The starting design is an antibody Fv modelled against a GCN5-like N-acetyltransferase from Pseudomonadota, with both chains resting on a patch of target helices and loops. All structures here are predictions, and every verdict on binding is computed from them rather than measured.

Target sequence: MLARVAIRRYLDVERTVRLDDDIDAIFFEASNTKSFENEAARLAFRERWLGRYLRDDPQFAYLAVTPKGNVVGYLVGSVDGPASNRSAEAGGIAAFRDVNKLYPAHLHVNMAPLYRGLGIGGRLIDAFIADARHAEAAGVHVVTGATSANVRFYNRNGFREIARGGPADTLVCLVRAFG

Starting design, numbered sequentially along each chain: VH: EVQLVESGGGLIQPGGSLRLSCAASGLDFGNRAYSWVRQAPGKGLEWVSVIWASRTTDYADSVKGRFTISRDNSKNTLYLQMNSLRAEDTAVYYCARHNHSKLSWGQGTLVTVSS VL: DIQMTQSPSSLSASVGDRVTITCQASQDIGMYLNWYQQKPGKAPKLLIYDADDLHTGVPSRFSGSGSGTDFTFTISSLQPEDIATYYCQQDKILPLTFGQGTRLEIK

The heavy chain sits mainly on the helices. Heavy-chain R32 and H100 meet target D21 and D22, N31 lies against target F28, and R55 pairs with target E39. The light chain covers the loops. Light-chain D50 and D91 form salt bridges with target R18, D52 and D53 with target K68, and K92 with target E14, while L94 and L96 rest on target V17. Each variant is made from the running best, initially this design, and compared with it.

Light-chain D53I is predicted to be strongly unfavorable for binding. The aspartate, in CDR-L2, forms a salt bridge with target K68, and with isoleucine in its place the Fv finds no reliable placement on the target. The new contacts therefore cannot be read, but a hydrocarbon side chain offers nothing to the lysine's charge, which is a plausible cause. The starting design stays.

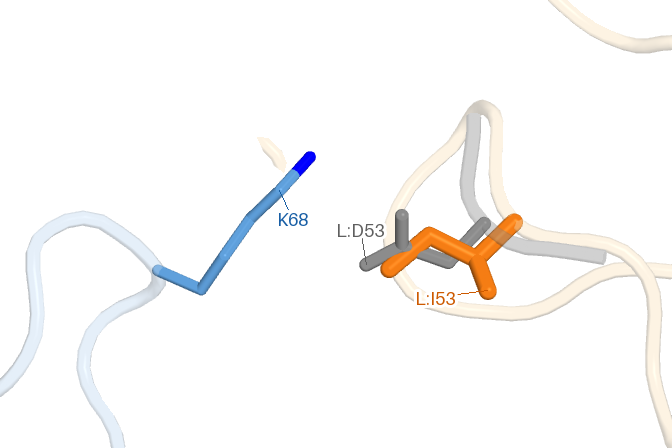
Light-chain D53I beside target K68, with the old side chain in gray, the new one in orange and target residues in blue. In every panel, a dashed line is a polar contact in that particular model; the text counts only contacts that most of the models share.

Between the running best and the heavy-chain N99D variant, the better predicted binder is the variant. The asparagine, in CDR-H3, only grazes target D21, and the aspartate makes no lasting contact with the target. The contacts do not explain the gain, though an indirect effect on the loop's shape is possible. N99D is carried forward.

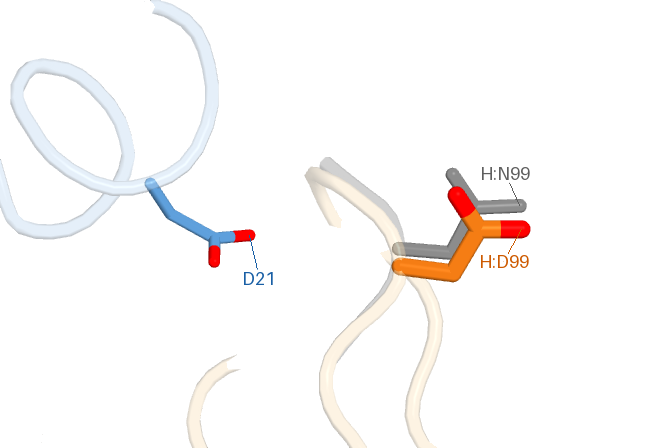
Heavy-chain N99D, shown with target D21.

Heavy-chain R32I leaves the modelled hold on the target about as it was. The CDR-H1 arginine forms a salt bridge with target D21, whereas isoleucine has no consistent partner. Elsewhere, heavy-chain S101 gains a backbone hydrogen bond to target D21 and light-chain Y32 settles against target G69. These may offset the loss, or the salt bridge may contribute little. The running best keeps R32.

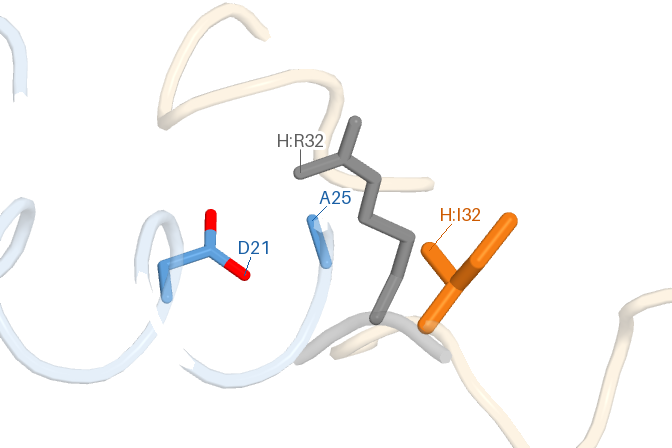
Heavy-chain R32I, shown with target D21 and A25.

Light-chain D50W/L94F is computed to be highly unfavorable for binding. In the running best, D50 pairs with target R18 and both touches and makes a backbone hydrogen bond with target K68, while L94 in CDR-L3 lies on target V17. The variant yields no trustworthy bound arrangement. It removes a charge and adds aromatic bulk at both positions, so neither edit can be singled out. Both are dropped.

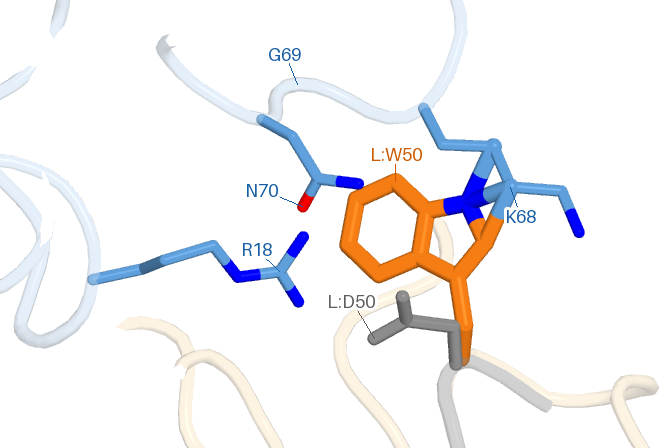
Light-chain D50W, shown with target R18, K68, G69 and N70.

Of the running best and the light-chain D91Y variant, the running best is expected to bind far better. The CDR-L3 aspartate forms a salt bridge with target R18. Tyrosine still reaches that arginine, lying against it and making a hydrogen bond, but it is neutral. The size of the drop suggests that this site needs the opposing charge or the compact shape of aspartate. D91 stays.

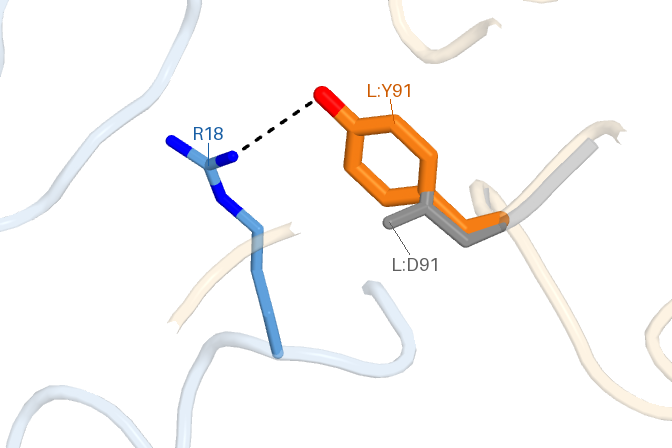
Light-chain D91Y, shown with target R18.

Light-chain D91Y/K92T makes the predicted grip much looser than that of the running best. Along with the bridge from D91 to target R18, it removes the lysine that pairs with target E14, at a position whose backbone also hydrogen-bonds to the backbone of target V17. No dependable pose emerges. Since D91Y alone already does much harm, the cost of K92T itself is unclear. Neither edit is kept.

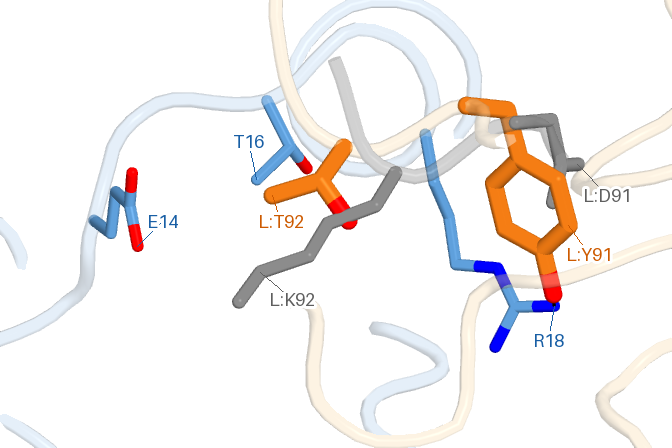
Light-chain D91Y/K92T, shown with target E14, T16 and R18.

Heavy-chain H100S is predicted to be strongly favorable for binding. The CDR-H3 histidine lies against target D22 and hydrogen-bonds to it. Serine keeps a hydrogen bond to D22, adds another to target N70 and makes a backbone hydrogen bond to target D21. Heavy-chain R32 and A33 also close onto target A25 and D21, respectively.

A small hydroxyl side chain probably lets the loop seat more closely among these polar groups. That appears to outweigh the loss of the backbone hydrogen bond between light-chain D50 and target K68, and the approach of heavy-chain R55 to the like-charged target R42. H100S joins N99D in the running best.

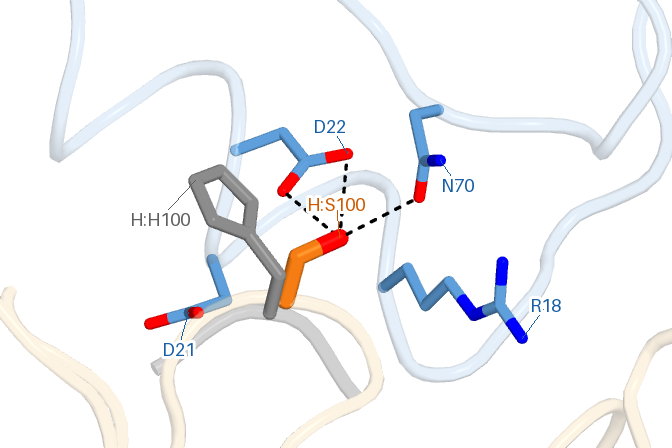
Heavy-chain H100S, shown with target R18, D21, D22 and N70.

Between the running best and the light-chain D50I variant, the modelling favors the running best by a wide margin. D50 now pairs with target R18, touches target K68 and hydrogen-bonds to target N70. Isoleucine retains only the contact with K68. Heavy-chain S101 picks up a hydrogen bond to R18, while heavy-chain A33 loses its packing against target D21. Together with the earlier variant carrying D50W, this suggests that the position needs an acid between the target's basic side chains. D50 stays.

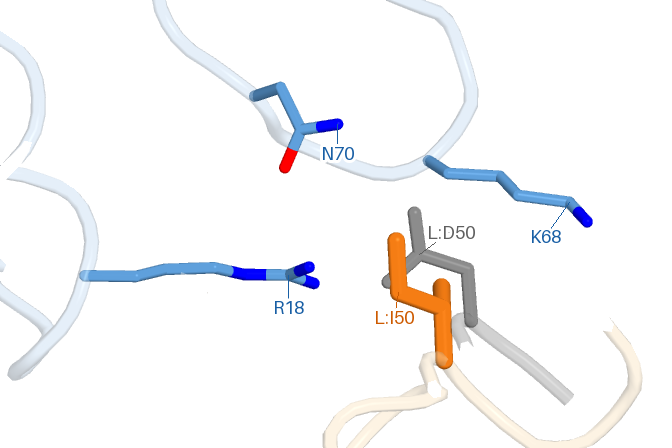
Light-chain D50I, shown with target R18, K68 and N70.

Heavy-chain H98N loosens the computed hold on the target. The CDR-H3 histidine only brushes target V17 and D21, and asparagine brushes D21 alone. Heavy-chain A33 again loses its packing against D21. Such faint contacts explain little, although the ring may help support the neighboring loops. The edit is not kept.

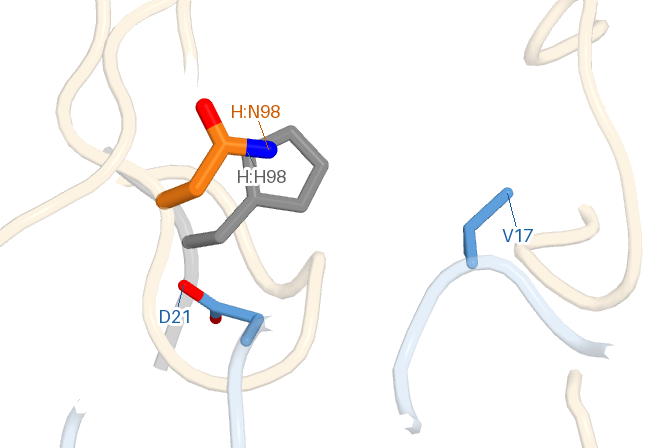
Heavy-chain H98N, shown with target V17 and D21.

Heavy-chain H98K/S100Y is expected to be unfavorable for binding. Lysine forms a salt bridge with target D21 but also brings its positive charge near target R18. Tyrosine trades the serine's hydrogen bonds for packing on target D22, A25 and I26 and a hydrogen bond to target E29. Heavy-chain R32 loses its hold on target D21 and A25, heavy-chain A33 loses its backbone hydrogen bond to D21, and heavy-chain R71 nears the like-charged target R42.

Light-chain D50 and K92 gain contacts with target K68 and T16, yet the disturbance around D21 seems to matter more. The share of each edit is unknown, and the running best is unchanged.

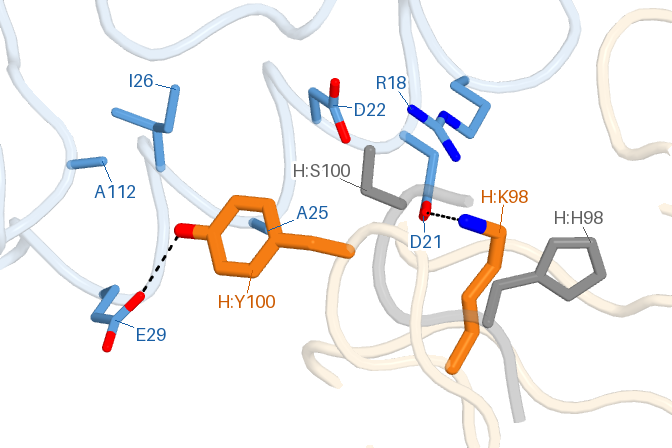
Heavy-chain H98K/S100Y, shown with target R18, D21, D22, A25, I26, E29 and A112.

Of the running best and the variant with heavy-chain S54H and light-chain Y32W, the stronger predicted binder is the running best. Histidine, in CDR-H2, keeps the serine's contact with target R46, reaches target D20 and D24, and hydrogen-bonds to D24. Tryptophan, in CDR-L1, keeps the tyrosine's packing on target T16 and R18, adding contact with target G69 and a hydrogen bond to the backbone of target K68. Light-chain D50 regains its backbone hydrogen bond to K68, while heavy-chain A33 loses its packing on target D21.

The mostly richer contacts do not account for the decline, and it cannot be assigned to either edit. Both are set aside.

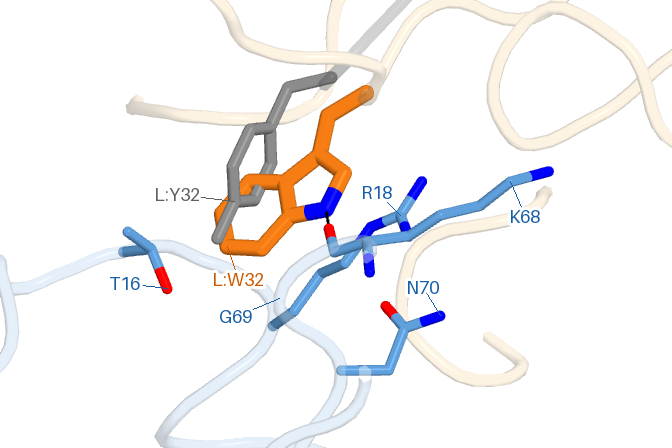
Light-chain Y32W, shown with target T16, R18, K68, G69 and N70.

Light-chain L96W leaves the modelled hold far looser than in the running best. The CDR-L3 leucine rests on target V17, and with tryptophan there the complex cannot be placed with confidence. Both side chains are hydrophobic, so size is the likely problem: the indole may not fit where the heavy and light chains meet around the valine. L96 stays.

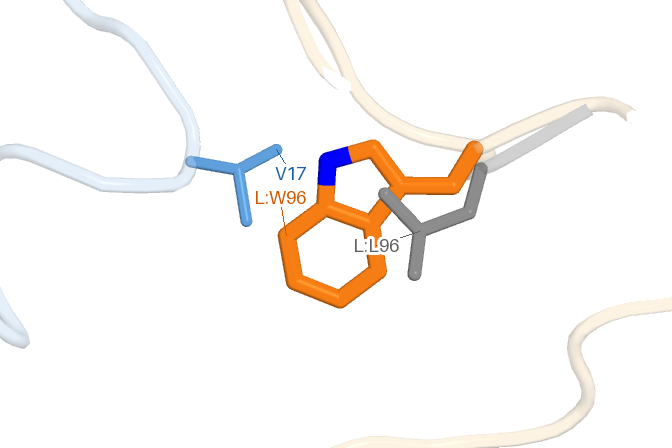
Light-chain L96W, with the variant laid onto the earlier design's pose and target V17 shown.

Heavy-chain W52Y/D58Y is computed to be favorable for binding. By this stage W52, in CDR-H2, lies against target D20 and D21. Tyrosine preserves that packing and adds a hydrogen bond to the backbone of target V17. Neither aspartate nor tyrosine at heavy-chain position 58 keeps in touch with the target. The new hydrogen bond is an appealing explanation, but an indirect contribution from D58Y cannot be excluded. Both edits are carried forward.

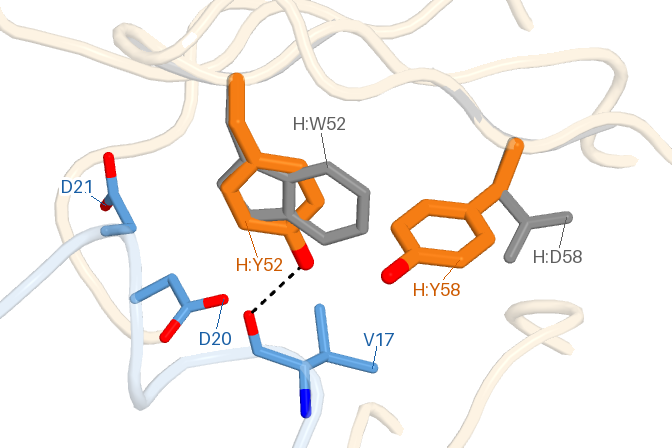
Heavy-chain W52Y/D58Y, shown with target V17, D20 and D21.

Between the running best and the heavy-chain Y52H variant, the running best is the better predicted binder. Histidine touches and hydrogen-bonds to target D21, but gives up the tyrosine's contacts with target D20 and the V17 backbone. Heavy-chain R32 loses its contacts with target D21 and A25, and heavy-chain A33 its backbone hydrogen bond to D21, although heavy-chain S101 gains a hydrogen bond to target R18. The shorter ring may be unable to span the site and may unsettle CDR-H1. Y52 stays.

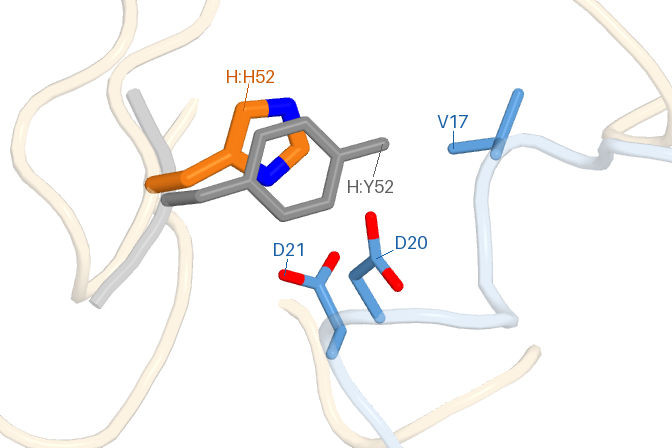
Heavy-chain Y52H, shown with target V17, D20 and D21.

The best design overall carries heavy-chain W52Y/D58Y/N99D/H100S with the original light chain. Its interface is confidently modelled, and it is predicted to bind far better than the start.

Final design: VH: EVQLVESGGGLIQPGGSLRLSCAASGLDFGNRAYSWVRQAPGKGLEWVSVIYASRTTYYADSVKGRFTISRDNSKNTLYLQMNSLRAEDTAVYYCARHDSSKLSWGQGTLVTVSS VL: DIQMTQSPSSLSASVGDRVTITCQASQDIGMYLNWYQQKPGKAPKLLIYDADDLHTGVPSRFSGSGSGTDFTFTISSLQPEDIATYYCQQDKILPLTFGQGTRLEIK

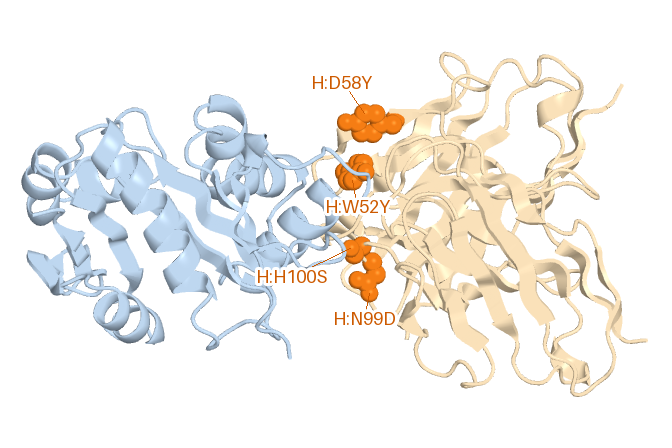
The whole final complex, with the target in pale blue, the binder in pale orange and side chains that differ from the start as orange spheres.

Against this target, the predictions favor acidic side chains facing target R18 and K68, especially aspartate at light-chain positions 50, 53 and 91. Beside target V17, they favor leucine over tryptophan at light-chain 96. Around target D20, D21 and D22, they favor a small hydrogen-bonding serine at heavy-chain 100, a larger aromatic such as tyrosine rather than histidine at heavy-chain 52, and the original histidine at heavy-chain 98. Heavy-chain D99 is preferred without an evident contact, Y58 is untested alone, and the charge of R32 appears dispensable where it was tested. The things to avoid are replacing the light-chain acids with hydrophobic or aromatic residues, crowding target V17, and adding bulk just to make more contacts, particularly when heavy-chain CDR-H1 loses its seat on target D21.